Student: The target is a DUF6514 family protein from Evtepia sp., with this sequence: MRKLLLGEADLTEWAGDPLTCRYQLLVRTTPPPVCCESYGISVEIVQTGEREEVWDLTVRPDRIQELAEQLIGGGVTPCSLRDIVEDWL

The starting minibinder is: MRRLRRMFRRIFRDAARRIGSRDPARIRIAAMRELQRLARQVGLSLAEFEEVIRDAFAEFKARHLDQ

Co-folded model of the target and the binder:
């Protein structure tokens, strides 16, 4: 299992206090018989440690890259991640 | 609280129109920065913001996307 930093979004302007969302790619292998890499997303608020992880969203690197770019651009927070992912699938 | 949810729903409609999409995930993401600015303007905490956005988006989907 691997976690790779994707980027950060600075929400300090909105919050009025330091607020940074950190986004990570979650990588692990699906069990047999398929045995391929599966990708998920983690979002963490650096200042509070609030974090949400969703594993195994897709096996396609292009799909997860597009989703990650959208999440970072929108400054998506941990609480919103799971709701958005449910609609994304 | 009802007024705020209506304002959030309007922002979702504007975002959907701006990006030309009916995809719920894309719409919610596209609206996030404007929603964050409104939350700051009215003084919502993060917890209050997340509660309002969840309720408002559920209503938006039911009214404008579930057809």
């Amino acid at each position: 299992m691997r976690k790779l930093l994707l980027g950060e979004a600075d929400l300090t302007e909105w919050a009025g206090d330091p607020l940074t969302c950190r986004y990570q790619l979650l990588v692990r292998t699906t069990p047999p018989p398929v045995c391929c890499e599966s990708y998920g997303i983690s979002v963490e608020i650096v200042q509070t440690g609030e974090r949400e992880e969703v594993w195994d969203l897709t096996v396609r690197p292009d799909r997860i890259q597009e989703l990650a770019e959208q999440l970072i651009g929108g400054g998506v927070t941990p609480c919103s991640l799971r709701d958005i992912v449910e609609d994304w699938l | 609280m009802r007024r705020l949810r209506r304002m959030f729903r309007r922002i979702f409609r504007d975002a959907a129109r701006r990006i030309g999409s009916r995809d719920p995930a894309r719409i919610r993401i596209a609206a996030m920065r404007e929603l964050q600015r409104l939350a700051r303007q009215v003084g919502l905490s993060l917890a209050e913001f997340e509660e309002v956005i969840r309720d408002a988006f559920a209503e938006f989907k039911a009214r404008h996307l579930d057809q």

Tutor: All structures and binding effects here are model predictions, so experiments might show something different.

Student: What does L35->A in the binder's second helix do?

Tutor: The variant is expected to be a stronger binder and becomes the parent. Neither side chain steadily touches the target, so any benefit is probably indirect. Binder R33 gains a hydrogen bond to the target's D10 backbone, while binder M32 leaves target V76.

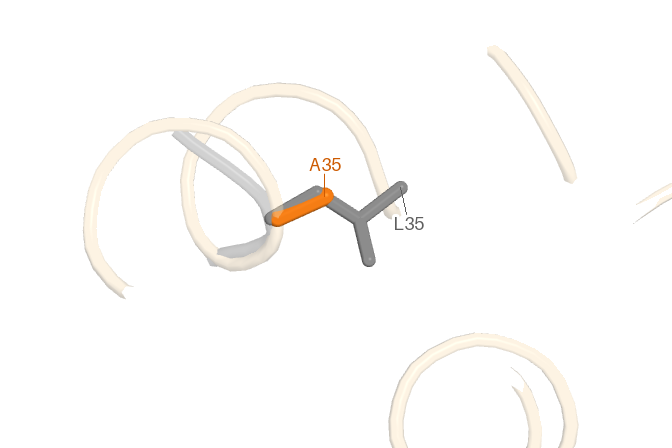
Binder mutation L35->A, old side chain gray and new orange, with no target residue (blue in these close-ups) near enough to draw. The close-ups each come from a single predicted structure, whose polar contacts are dashed; some don't hold up in repeat predictions, and the text doesn't count them.

Student: And R33->Y, in the same helix?

Tutor: That is expected to give a weaker binder. Arginine hydrogen-bonds to the backbone of target D10 and G73 and rests against G74. Tyrosine only grazes G74, suggesting that this exposed backbone suits a flexible hydrogen-bond donor better than a ring.

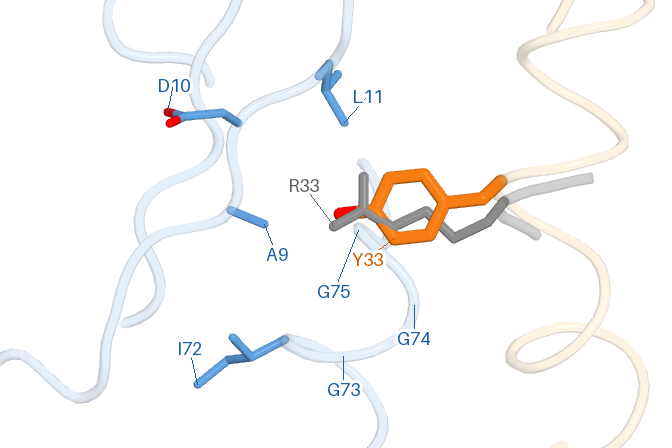
R33->Y beside target D10, G73 and G74.

Student: What about M32->S with R40->G?

Tutor: We expect a stronger binder, and both mutations carry forward. Serine keeps methionine's contact with target G74 and adds a backbone hydrogen bond there. Glycine gives up arginine's packing against target T12 and W14, just brushing E13. The new bond may help, but neither mutation appears alone.

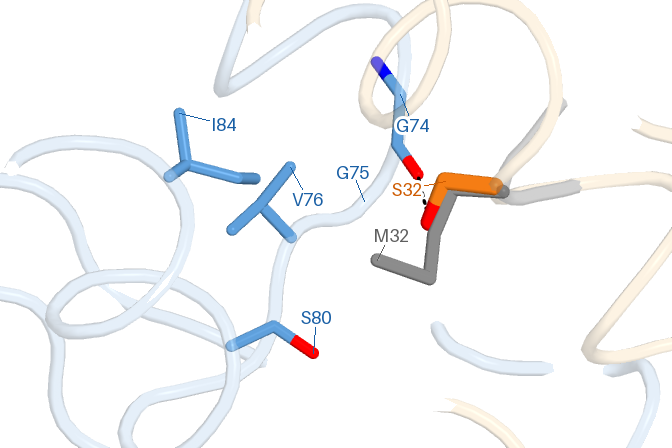
M32->S near target G74, G75 and V76.

Student: How about D23->Y, I29->R and R33->M?

Tutor: A far weaker binder is expected, with no reliable placement on the target. Binder D23 has no steady contact, but I29 nestles against target Q70, L71, V76 and I84. Putting a charge into that mostly greasy patch could be costly, as could losing R33's hydrogen bonds.

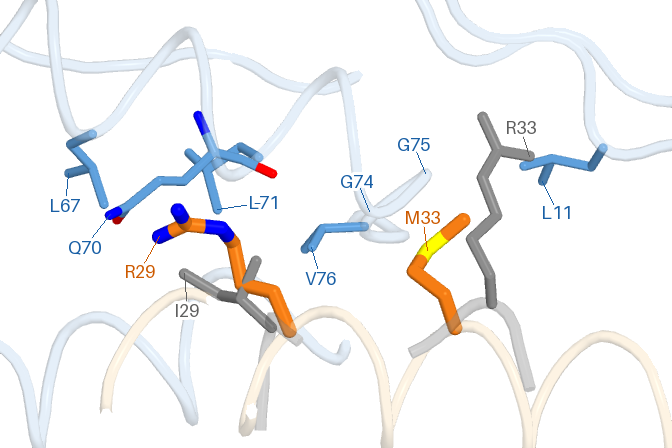
R33->M and I29->R, overlaid on the parent's pose, near target Q70, L71, G74 and V76.

Student: And R28->A, A39->W and K61->Q?

Tutor: This variant is expected to bind far more weakly, and its position is uncertain. In the parent, R28 hydrogen-bonds to target S80 and forms a salt bridge with D83, while K61 in the third helix pairs with target D87. Both charges disappear, and tryptophan may crowd target W14, where A39 sits.

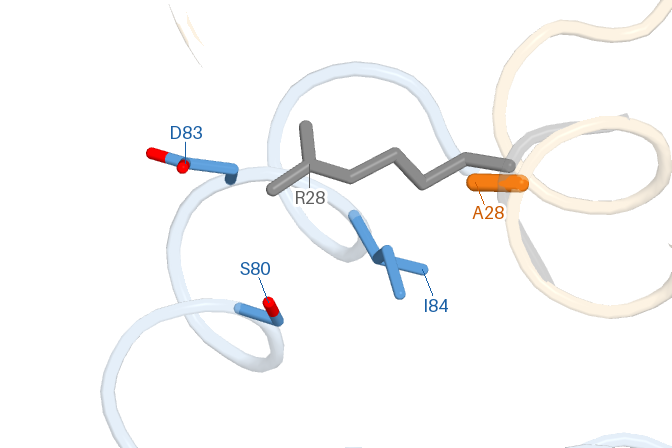
R28->A, overlaid on the parent's pose, by target S80, D83 and I84.

Student: What happens with D23->H and R28->I?

Tutor: It is expected to be a much weaker binder. Histidine reaches from a binder loop to hydrogen-bond with the target's D87 backbone. Isoleucine retains arginine's packing on target I84 but loses the bonds to S80 and D83, which plausibly matter more.

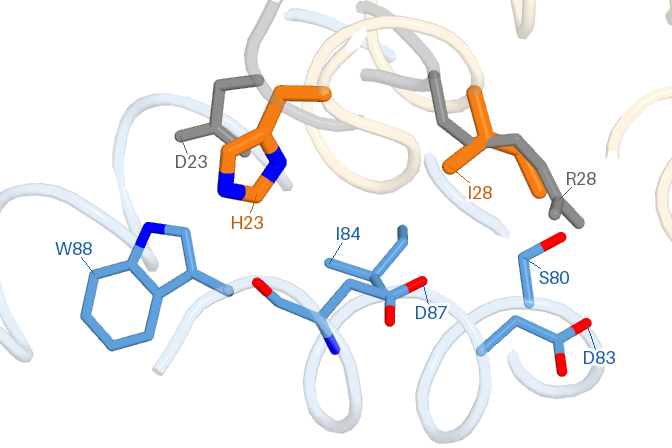
R28->I and D23->H near target S80, D83, I84 and D87.

Student: What of S32->V, Q36->I and R54->Y?

Tutor: The expectation is a far weaker binder, without a trustworthy pose. In the parent, S32 bonds to target G74, Q36 to target W14 and the G75 backbone, and R54 to target D83. Greasier replacements probably leave those polar partners unsatisfied, though their separate costs are unknown.

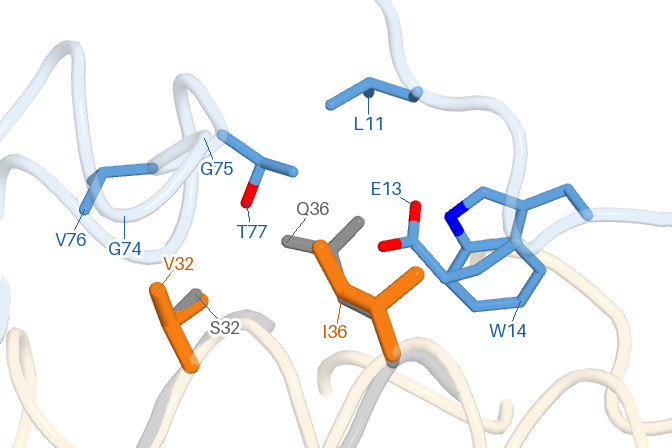
Q36->I and S32->V, overlaid on the parent's pose, near target W14, G74 and G75.

Student: And G40->Q alone?

Tutor: Binding is expected to stay about the same, so the parent keeps glycine. Glutamine lies against target T12 and W14 and hydrogen-bonds to the T12 backbone. Extra contacts here apparently buy little, perhaps because fixing a flexible side chain has its own cost.

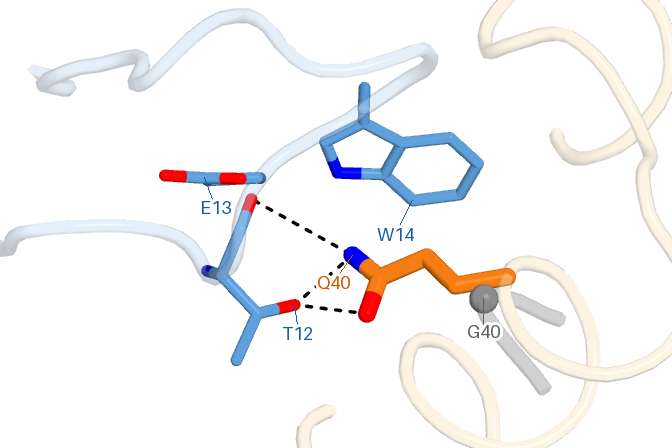
G40->Q beside target T12, E13 and W14.

Student: What does L44->E do, in the loop between the binder's second and third helices?

Tutor: It is expected to make a far weaker binder, with no dependable docking. Leucine only skims target W14, so the contacts don't explain this. It may instead support the binder's own fold, a job that a charged residue would do poorly.

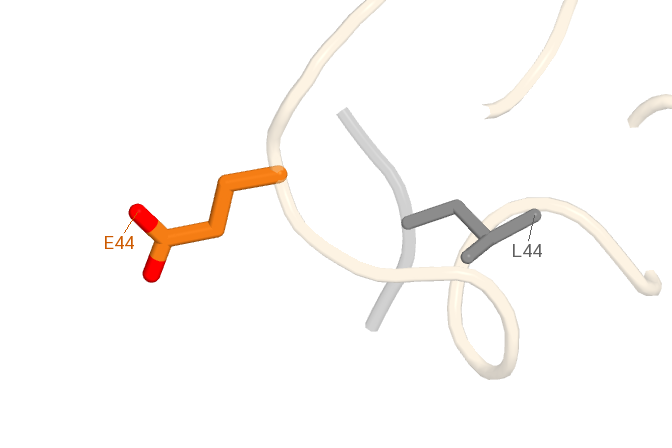
L44->E, overlaid on the parent's pose, with no target residue near enough to draw.

Student: How do P24->Y, V42->S and E50->G fare?

Tutor: Together they are expected to make a stronger binder, which becomes the parent. Tyrosine rests on target D87 as proline does, and position 42 has no steady contact either way. Glycine drops glutamate's hydrogen bonds to target T77 and S80, yet binder R28 and R54 now pack against target D83, and binder R37 pairs with target E13. Removing an acid near this acidic surface may help, but no mutation is isolated.

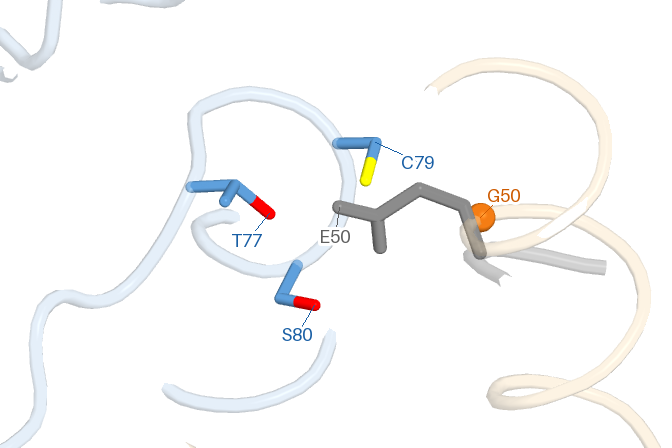
E50->G near target T77, C79 and S80.

Student: What about Q36->R, R37->E and L46->E?

Tutor: No real change in binding is expected, and the parent stays. Arginine at 36 trades glutamine's hydrogen bonds for packing on target L11, and position 37 loses its salt bridge. Glutamate at 46 leaves target W14 and L19 and bonds to T77, close to the target's like-charged E50. The contacts don't readily explain the tie.

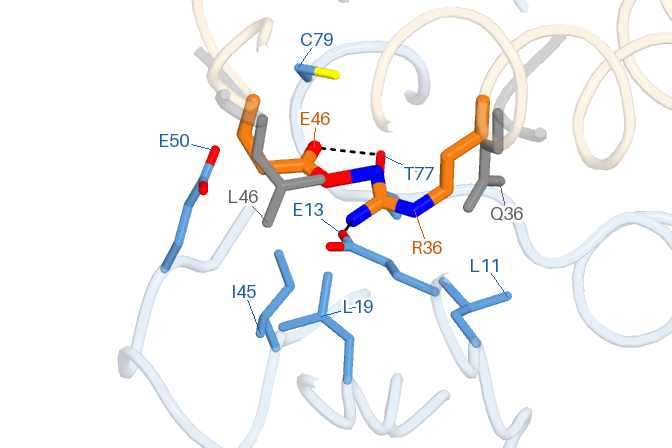
Q36->R and L46->E near target L11, E13, I45, E50 and T77.

Student: And R26->Y with R33->Q?

Tutor: This is expected to be a weaker binder. Tyrosine adds packing on target Q70 and W88 and a hydrogen bond to W88. Glutamine keeps the bond to target G73 but misses D10, and binder S32 loses its hydrogen bond. As with tyrosine at 33, arginine's reach may be what is missing.

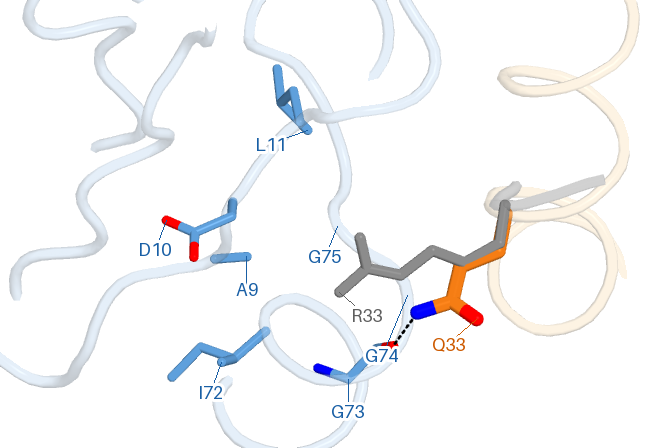
R33->Q near target D10, G73 and G74.

Student: How about Q36->H and K61->E?

Tutor: Expect a far weaker binder, with no settled pose. Histidine may not reproduce glutamine's bonds, and glutamate puts a negative charge where lysine pairs with target D87. Since an earlier variant tolerates replacing Q36, the charge reversal is a reasonable suspect, though unproven.

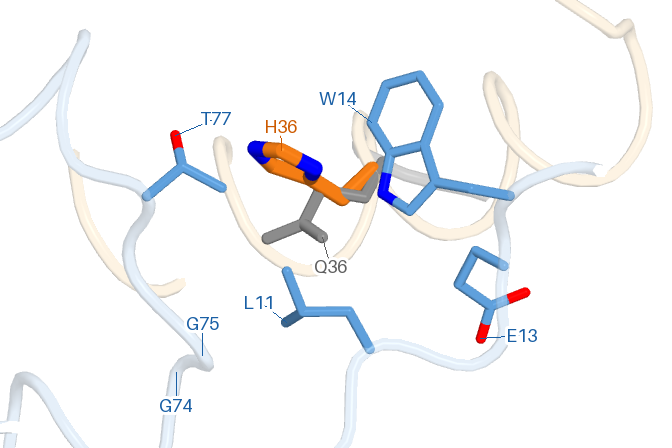
Q36->H, overlaid on the parent's pose, near target E13, W14 and G75.

Student: What do S32->A and K61->P do?

Tutor: They are expected to weaken binding greatly, and the placement is unreliable. Alanine lacks the hydroxyl available for bonding to target G74. Proline removes the salt bridge to target D87 and could disrupt the binder's third helix.

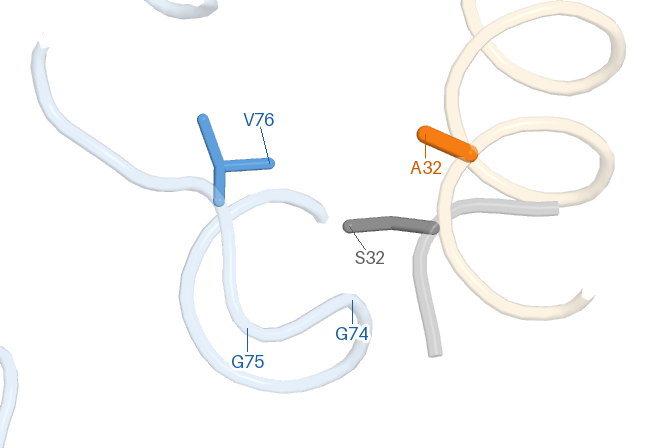
S32->A beside target G74, G75 and V76.

Student: And A39->V with L46->E?

Tutor: A much weaker binder is expected. Both positions lose contact with target W14, and glutamate lies against the target's E50 despite bonding to T77 and C79. L46->E also appears in the variant that ties, so valine's extra bulk, or the combination, may be responsible.

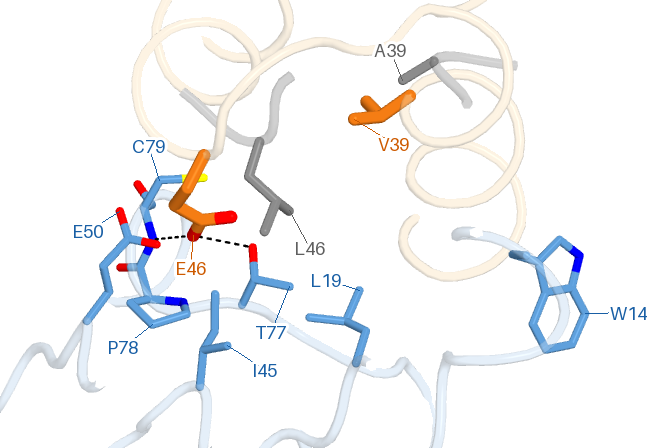
L46->E and A39->V near target W14, I45, E50, T77 and C79.

Student: What about L46->M, R54->W and K61->R?

Tutor: The variant is expected to be a weaker binder. Methionine still touches target W14 and I45, and arginine at 61 preserves the salt bridge to target D87. Tryptophan, however, loses the bonds to target C79 and D83, and binder R28's bridge to D83 also goes. Leaving that acid unpaired may explain the decline.

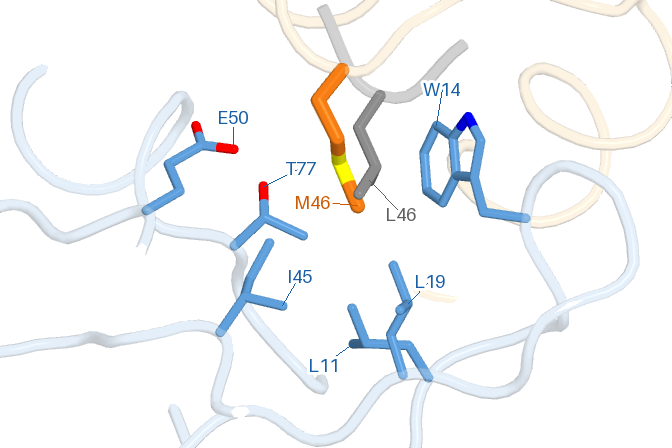
L46->M near target W14, L19, I45 and T77.

Student: Which design comes out best?

Tutor: The one carrying P24->Y, M32->S, L35->A, R40->G, V42->S and E50->G. It is expected to be a far stronger binder than the starting design, with a confidently modelled interface: MRRLRRMFRRIFRDAARRIGSRDYARIRIAASREAQRLAGQSGLSLAEFGEVIRDAFAEFKARHLDQ

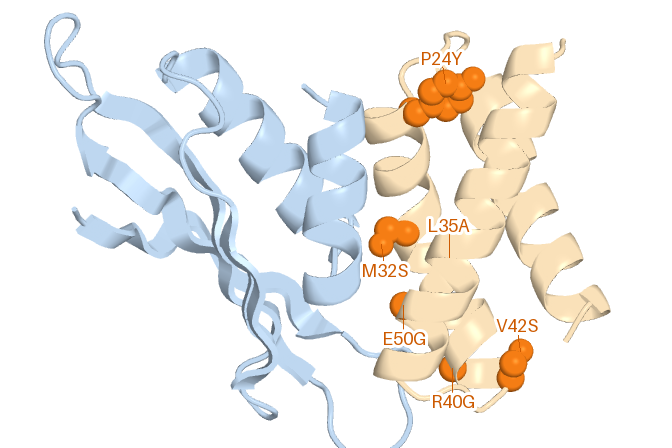
The final complex, target pale blue and binder pale orange, with side chains that differ from the start as orange spheres.

Student: So what does this target want from a binder?

Tutor: The predictions favor positive side chains facing its acids: binder R28 and R54 at target D83, and lysine or perhaps arginine at 61 facing target D87. They favor hydrogen-bond donors along the target's G73 to G75 backbone, especially the long R33, with a small S32 and the more replaceable Q36. Hydrophobic packing comes from binder I29 against target L71, V76 and I84, and from binder A39, L46 and F49 around target W14. Positions 40 and 50 can be glycine.

The predictions argue against a ring at 33 or a charge at 44. Less certainly, since those mutations come in groups, avoid a charge at 29, bulk at 39, and removing the positive charges that meet target D83 and D87.